Q: The target is a Nudix hydrolase domain-containing protein from Flavobacteriales: MIDKINIRVYGCAVKDKKVLTLFEEYAGEPLMKFPGGGLEYGEGTLECLHREFDEELNVKVDIIEHFYTQENFLVSRFKENEQLLTIYYIVNIVDEKEFLILDPCIEKTEWIDINRLDNPFPLPIDKIVFDKLKEKFL

The starting minibinder is: SSNLSPKERKEIIKEAQREFQRNGGKVDLSTPKGRAEFAGRKAFVQAKADLRKQGFDPDDIKKLAKKVYEDAVVDAYLQ

Predicted structure:
Amino acid sequence: MIDKINIRVYGCAVKDKKVLTLFEEYAGEPLMKFPGGGLEYGEGTLECLHREFDEELNVKVDIIEHFYTQENFLVSRFKENEQLLTIYYIVNIVDEKEFLILDPCIEKTEWIDINRLDNPFPLPIDKIVFDKLKEKFL
Amino acid sequence: SSNLSPKERKEIIKEAQREFQRNGGKVDLSTPKGRAEFAGRKAFVQAKADLRKQGFDPDDIKKLAKKVYEDAVVDAYLQ
């Protein structure tokens, strides 16, 4: 029985028709995703984005606009009692010279071409978001 | 482990990460920063495994293990 909602906020940093992705290790292999994470008590989604980019990647962001909010029901893969709500924003990294991976979970980051033919994201929600990025920026 | 400010602790962590990333994701055990990063990563791996066995949510695991990592980096650097 679902008795908790876990809210996640992600930033799509777009530059020169590329979007920033990161690879987190799971079961010995990288899981490709957008930067971001769980909303904490006492913060809004914008504050969450600023915190996550600072904590993970040591950068400030300008938040350009809301982009997509998950529309379908999604259960946490790790807690059967939790549903997820994921929210995506378009962001801009203010000073790329400060870029530094601070989170040991992150093996690497990669700027990927939005115009690529394949959709490389393993998670269905991220696949939807990447397709929407193609619509917006190609 | 010490009376360092949050800013001072963050700078130690940043310097260890700068060396690590400059070295292509490899620790240099001959340097204090390399030993600190090694200690931090070892503690991180153990904390993630322990928290997963306890049934913690992945976001909680990430947050708590990152604190363990950061504390271990700072503690090892100051030794």
């Amino acid at each position: 029985m679902i008795d908790k909602i876990n809210i996640r906020v992600y930033g799509c940093a777009v530059k020169d028709k590329k979007v920033l992705t990161l690879f987190e290790e799971y079961a010995g292999e990288p899981l490709m995703k957008f930067p971001g994470g769980g909303l904490e008590y006492g913060e809004g989604t914008l504050e969450c984005l600023h915190r996550e980019f600072d904590e993970e990647l040591n950068v400030k962001v300008d938040i350009i606009e809301h982009f997509y909010t998950q529309e379908n029901f999604l259960v946490s893969r790790f807690k059967e009692n939790e549903q997820l709500l994921t929210i995506y924003y378009i962001v801009n990294i203010v000073d790329e010279k400060e870029f530094l991976i601070l989170d040991p979970c992150i093996e690497k980051t990669e700027w990927i071409d939005i115009n690529r033919l394949d959709n490389p994201f393993p998670l269905p929600i991220d696949k939807i978001v990447f397709d929407k990025l193609k619509e917006k920026f190609l | 482990s010490s009376n360092l400010s949050p800013k001072e602790r963050k700078e130690i962590i940043k310097e260890a990460q700068r060396e690590f990333q400059r070295n292509g994701g490899k620790v240099d055990l001959s340097t204090p920063k390399g030993r600190a990063e090694f200690a931090g990563r070892k503690a991180f791996v153990q904390a993630k495994a322990d928290l997963r066995k306890q049934g913690f949510d992945p976001d909680d695991i990430k947050k708590l293990a990152k604190k363990v990592y950061e504390d271990a980096v700072v503690d090892a650097y100051l030794q």

A: Every structure and outcome here comes from computation, with no affinity measured.

Q: Predict the outcome of Lys14→Pro, Phe44→Leu and Lys63→Ala on complex formation. Binder Lys14 hydrogen-bonds to target Asn58 and touches Leu100, Phe44 rests on target Pro104 and Cys105, and Lys63 grazes target Glu40.

A: Complex formation is predicted to be strongly disfavoured, with no reliable pose. Proline may disrupt the first helix, though the three replacements cannot be separated.

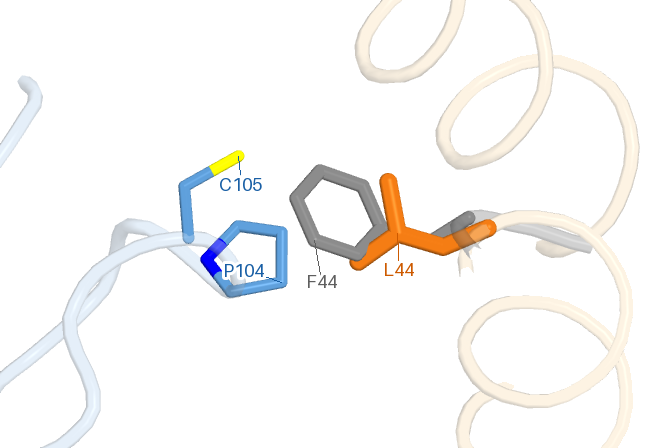
Phe44→Leu beside Pro104 and Cys105, with the old side chain gray, the new orange and target residues blue. Dashes in these pictures mark polar contacts in a single prediction; the discussion ignores those that don't recur across predictions.

Q: I'm tempted to drop Gln21→Lys, Phe44→Ile and Lys62→Asn. Would I miss a better binder? Gln21 contacts target Leu100 and Ile101, Phe44 covers Pro104 and Cys105, and Lys62 pairs with target Glu24 and Glu56.

A: No, predicted binding declines sharply, and no dependable pose emerges. Asparagine lacks the charge for those salt bridges, one plausible cause.

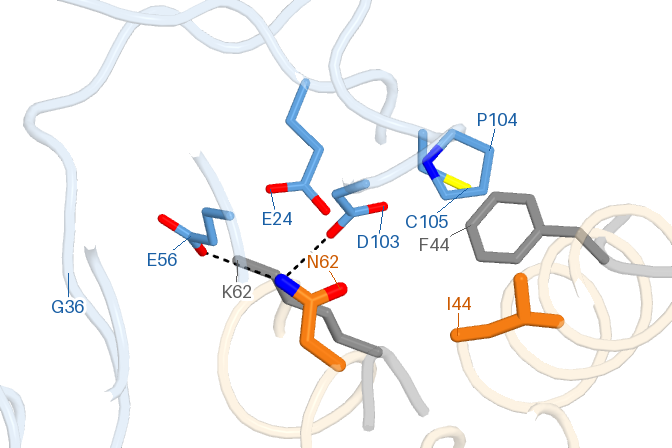
Lys62→Asn and Phe44→Ile near target Glu24, Glu56, Pro104 and Cys105.

Q: Judge Asp60→Ala with Tyr69→Phe: does binding drop? Asp60 has no stable contact, and Tyr69 lies against target Pro104.

A: No, predicted binding climbs, making this the template, the best design so far. Phe69 stays on Pro104, Ala60 makes no contact, and binder Gln17 gains a hydrogen bond to target Ile101's backbone. Shedding a hydroxyl or a negative charge might help.

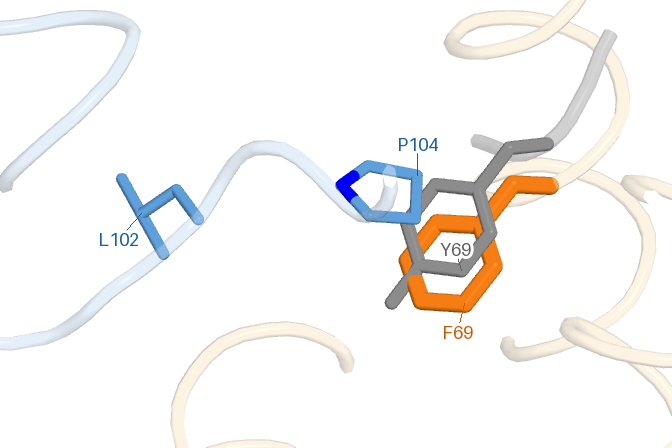
Tyr69→Phe beside target Leu102 and Pro104.

Q: What do Ser2→Lys, Gln17→Leu and Phe69→Leu do to complex formation? Ser2 is free, Gln17 contacts target Leu100 and Ile101, and Phe69 meets Pro104.

A: It is predicted to be heavily disfavoured. Lys2 is free too, Leu17 touches target Leu100 and Leu102 without the backbone hydrogen bond, and Leu69 still meets Pro104. Losing that bond or the aromatic ring may matter.

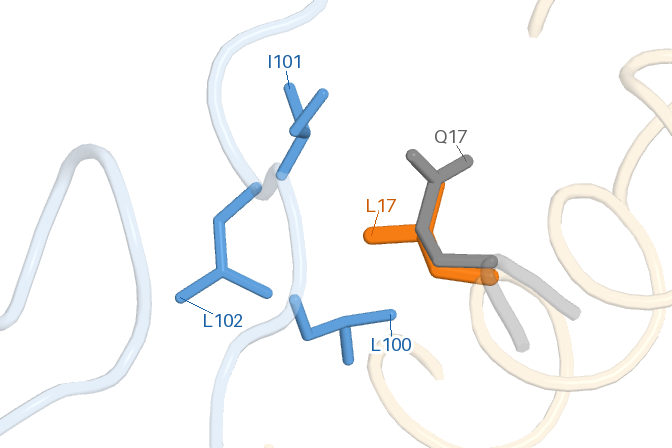
Gln17→Leu with target Leu100, Ile101 and Leu102.

Q: Would skipping Arg52→Lys with Pro58→Tyr cost me a better binder? Arg52 pairs with target Glu25, and Pro58 nestles against target Tyr26, Ala27 and Lys79.

A: No, it is predicted to bind about the same, so the template stands. Lys52 loses the salt bridge, while Tyr58 hydrogen-bonds to target Glu24 and Glu25's backbone. Loss and gain may cancel.

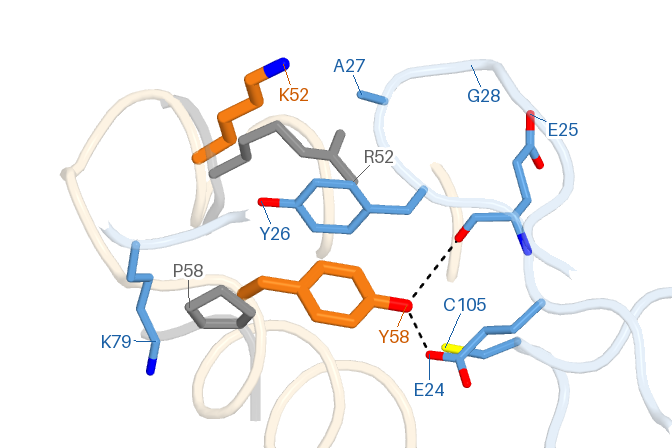
Pro58→Tyr and Arg52→Lys near target Glu24, Glu25, Tyr26 and Lys79.

Q: Does binding drop with Lys14→Glu and Asp57→Glu? Lys14 contacts target Asn58 and Leu100, and Asp57 pairs with target Lys79.

A: Yes, steeply, in the prediction. Glu57 keeps its salt bridge, while Glu14 retains only Leu100. The lost Asn58 bond and reversed charge are the likelier causes.

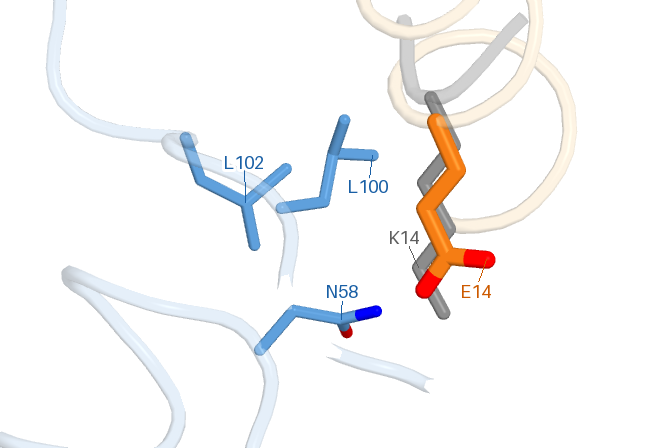
Lys14→Glu near target Asn58, Leu100 and Leu102.

Q: Predict the effect of Asp57→Lys and Lys62→Leu. Asp57 pairs with target Lys79, and Lys62 with target Glu24 and Glu56.

A: Complex formation is predicted to suffer greatly. Lys57 loses contact, Leu62 only touches target Cys105, and binder Asp59 parts from target Arg8. Broken charge pairing probably explains it.

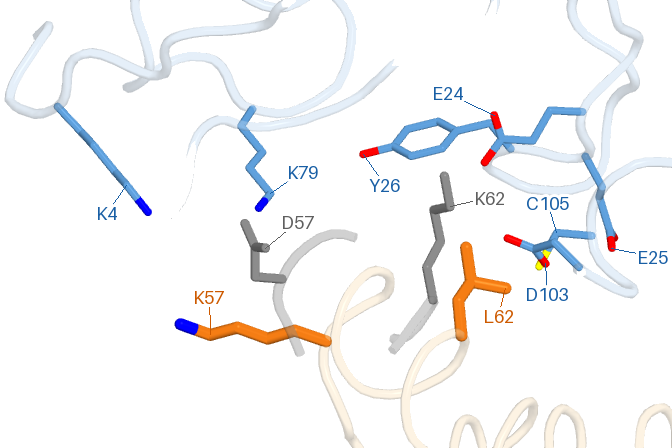
Lys62→Leu and Asp57→Lys near target Glu24, Lys79 and Cys105.

Q: Can I leave out Ser2→Lys with Val73→Ile? Neither old residue holds a target contact.

A: Keep it; it is predicted to bind better and becomes the template. Neither new residue reaches the target. Binder Lys66 gains target Pro104 and Gln17 loses its backbone bond, but the contacts don't explain the improvement.

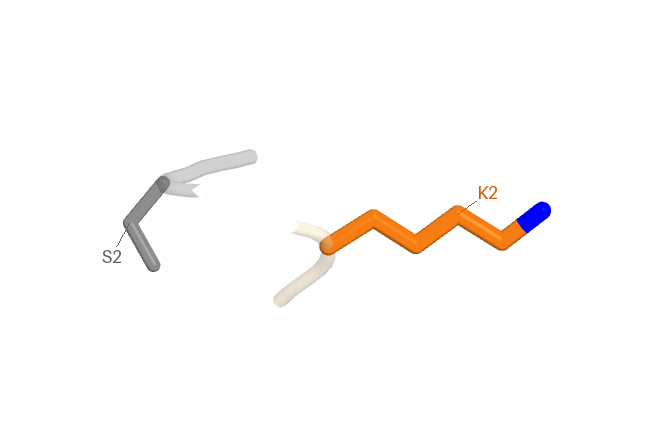
Ser2→Lys, with the old binder laid onto the new pose and no target residue close enough to draw.

Q: Judge Lys10→Met, Lys33→Tyr and Lys48→Leu: does binding fall? Lys10 brushes target Asp54, binder Lys33 touches nothing, and Lys48 pairs with target Glu25.

A: No, predicted binding rises, and all three enter the template. Met10 and Tyr33 make no lasting contact, and Leu48 only skims Glu25. A salt bridge disappears, so the contacts leave this gain unexplained.

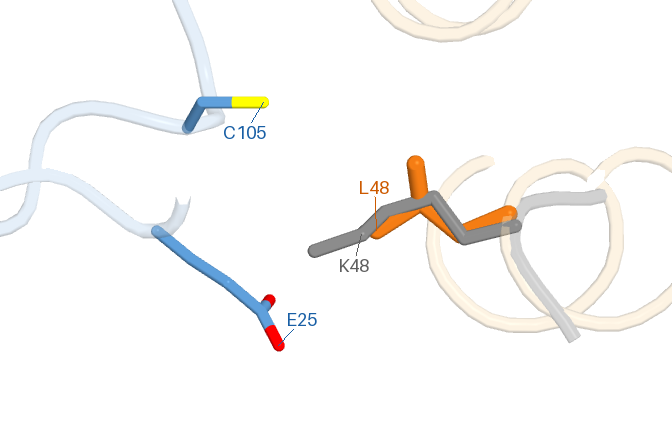
Lys48→Leu near target Glu25 and Cys105.

Q: How does complex formation fare with Lys14→Asn and Lys66→Glu? Lys14 contacts target Asn58 and Leu100, while Lys66 hydrogen-bonds to target Glu55's backbone and touches Pro104.

A: It is predicted to be strongly disfavoured, without a trustworthy pose. Glu66 may be repelled by target Glu55 and Asp103, and Asn14 may be too short.

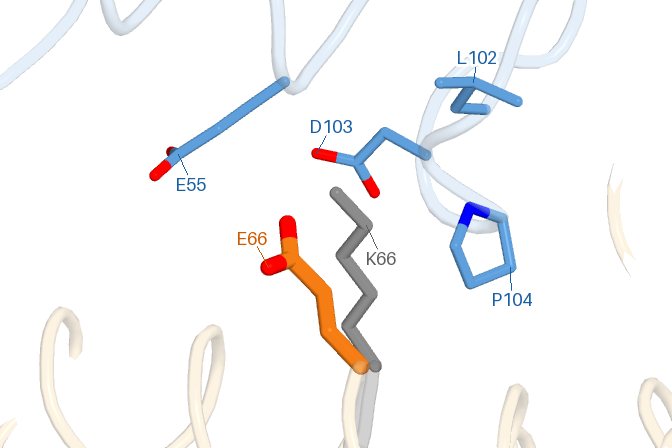
Lys66→Glu laid onto the earlier design's pose, near target Glu55, Asp103 and Pro104.

Q: Would dropping Lys14→Glu with Asp59→Arg forfeit a better binder? Lys14 bonds to target Asn58, and Asp59 to target Arg8 and Tyr26.

A: No, predicted binding is far weaker. Glu14 again keeps only target Leu100, Arg59 holds no contact, and binder Pro58 leaves target Tyr26 and Ala27. Repulsion from Arg8 plausibly contributes.

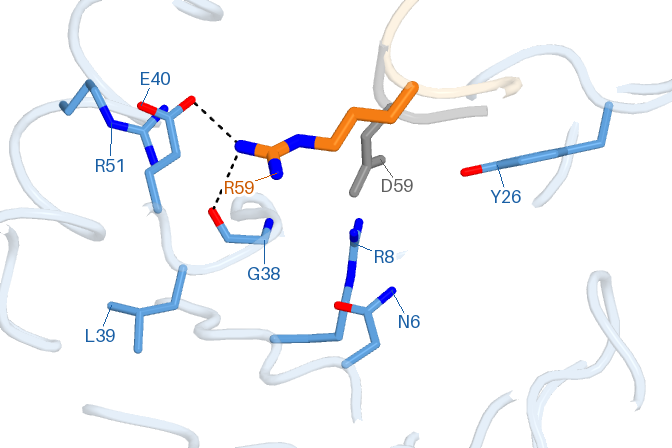
Asp59→Arg near target Asn6, Arg8 and Tyr26.

Q: Does binding drop with Lys14→Leu and Phe44→Tyr? Lys14 contacts target Asn58 and Leu100, and Phe44 covers target Pro104 and Cys105.

A: Yes, it is predicted to drop. Tyr44 keeps both partners, and Leu14 adds target Leu102 but loses Asn58. Extra packing may not repay the hydrogen bond, or the new hydroxyl may fit poorly.

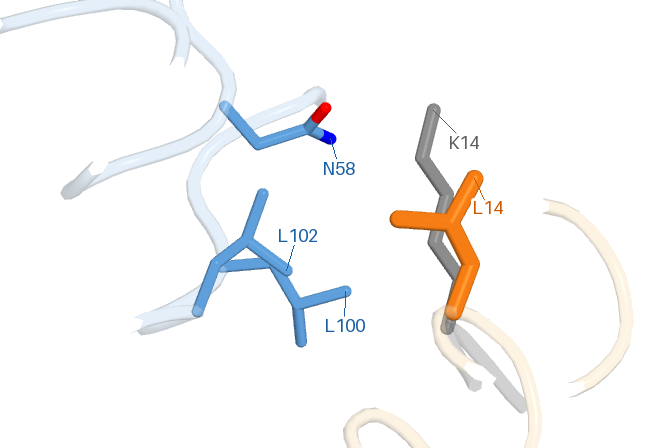
Lys14→Leu near target Asn58, Leu100 and Leu102.

Q: Predict the outcome of Gln17→Met, Asp57→Ser and Phe69→Tyr. Gln17 touches target Leu100, Asp57 pairs with target Lys4 and Lys79, and Phe69 meets Pro104.

A: Complex formation is predicted to be disfavoured. Met17 shifts to target Leu102, Tyr69 stays on Pro104, and Ser57 loses both salt bridges, perhaps the main cost.

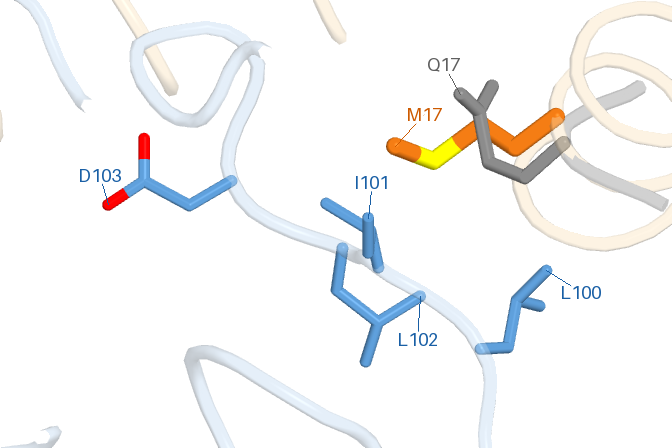
Gln17→Met beside target Leu100 and Leu102.

Q: If I discard Gln17→Tyr with Leu48→Glu, do I miss an improvement? Gln17 touches target Leu100, and Leu48 skims target Glu25.

A: No, predicted binding declines, although Tyr17 spreads across target Leu100 to Asp103 and forms backbone hydrogen bonds. Glu48 makes no contact, and binder Arg52 loses Glu25. An acid near Glu25 may be unwelcome.

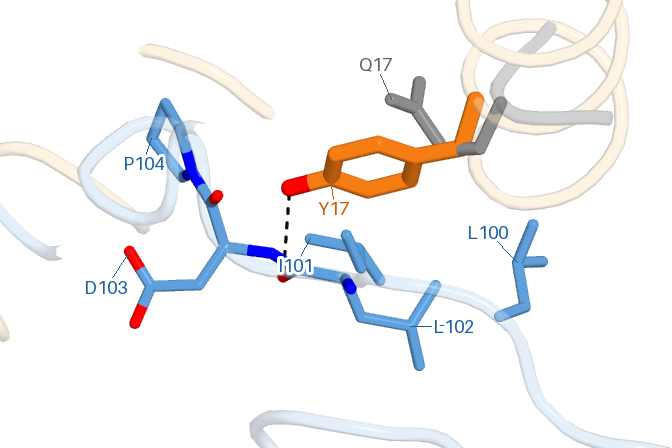
Gln17→Tyr along target Leu100 to Pro104.

Q: Judge Arg18→Phe, Arg52→His and Lys66→Ile: does binding weaken? Arg18 leans on target Leu100, Arg52 pairs with target Glu25, and Lys66 contacts target Glu55 and Pro104.

A: Yes, according to the prediction. Phe18 hardly reaches Leu100, His52 loses Glu25, and Ile66 keeps only Pro104. Binder Lys62 also loses target Glu56. This acidic surface probably prefers long, basic side chains.

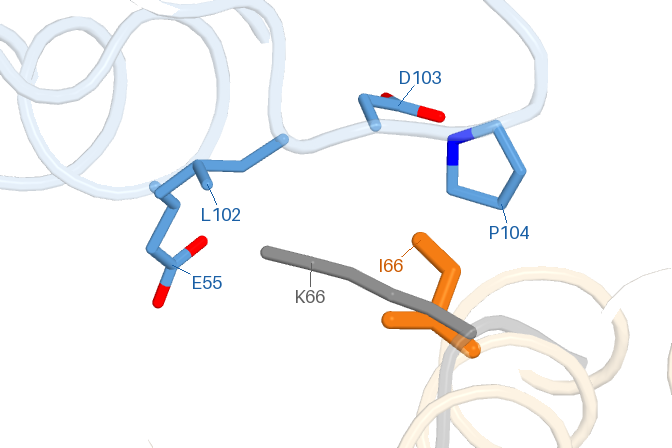
Lys66→Ile near target Glu55, Asp103 and Pro104.

Q: What happens to complex formation with Arg41→Asn and Phe69→Met? Arg41 grazes target Pro104, and Phe69 rests on it.

A: It is predicted to be greatly disfavoured. Asn41 loses contact, while Met69 still touches Pro104. As with leucine earlier, an aliphatic chain may substitute poorly for a ring against proline.

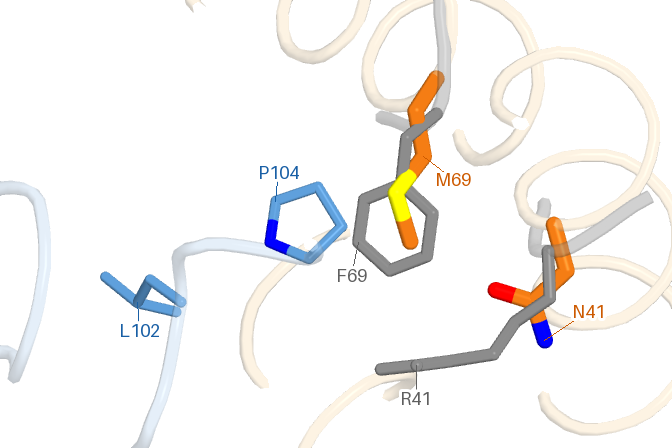
Phe69→Met and Arg41→Asn near target Leu102 and Pro104.

Q: Would omitting Gln17→Phe with Arg52→Ser mean missing a better binder? Gln17 touches target Leu100, and Arg52 pairs with target Glu25.

A: No, predicted binding falls sharply. Phe17 adds target Leu102, Ser52 loses the salt bridge, and binder Lys66 leaves target Pro104. Since the Lys52 variant lost that bridge without an overall penalty, Phe17 may share the blame.

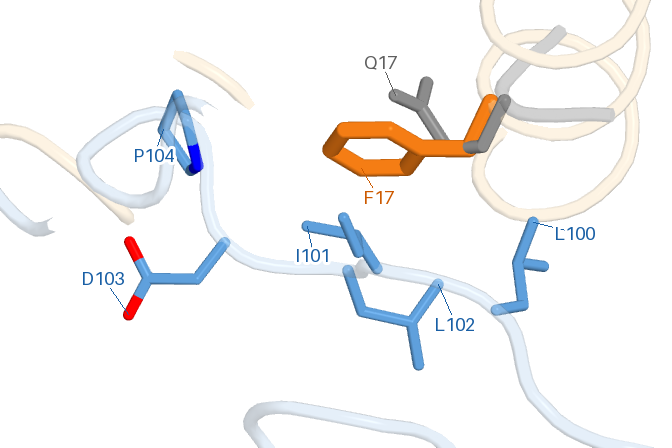
Gln17→Phe along target Leu100 to Pro104.

Q: Which design comes out best?

A: The template carrying Ser2→Lys, Lys10→Met, Lys33→Tyr, Lys48→Leu, Asp60→Ala, Tyr69→Phe and Val73→Ile, predicted to bind far better than the start: SKNLSPKERMEIIKEAQREFQRNGGKVDLSTPYGRAEFAGRKAFVQALADLRKQGFDPDAIKKLAKKVFEDAIVDAYLQ

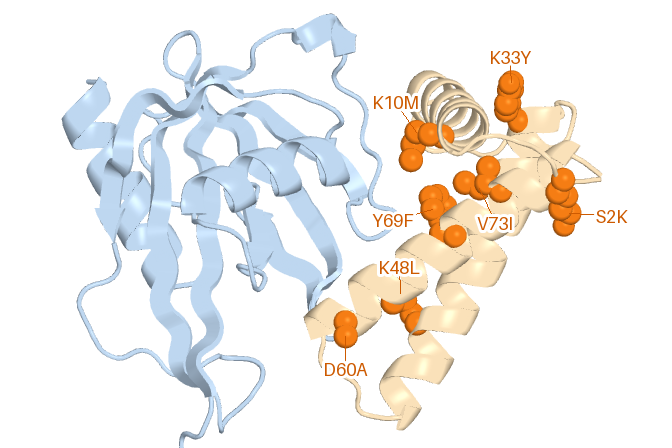
The final complex, with the target pale blue, the binder pale orange and side chains differing from the start as orange spheres.

Q: What does this target want from a binder?

A: The predictions favour matched charges: binder Asp57 for target Lys4 and Lys79, Asp59 for target Arg8, Lys62 for target Glu24, Glu56 and Asp103, and, less certainly, Arg52 for target Glu25. They favour Phe44 and Phe69 against target Pro104, and long polar side chains at Lys14, Gln21 and Lys66, hydrogen-bonding to target Asn58 and the backbones of Ile101 and Glu55, respectively.

Variants that reverse charges at binder positions 14, 57, 59 or 66, remove the ring at 44 or 69, or make Gln17 hydrophobic all fare worse in the predictions, even when contacts multiply. The gains come with these anchors preserved and changes mostly at the interface's margins or beyond. Because replacements always come in groups, each position's role remains an inference.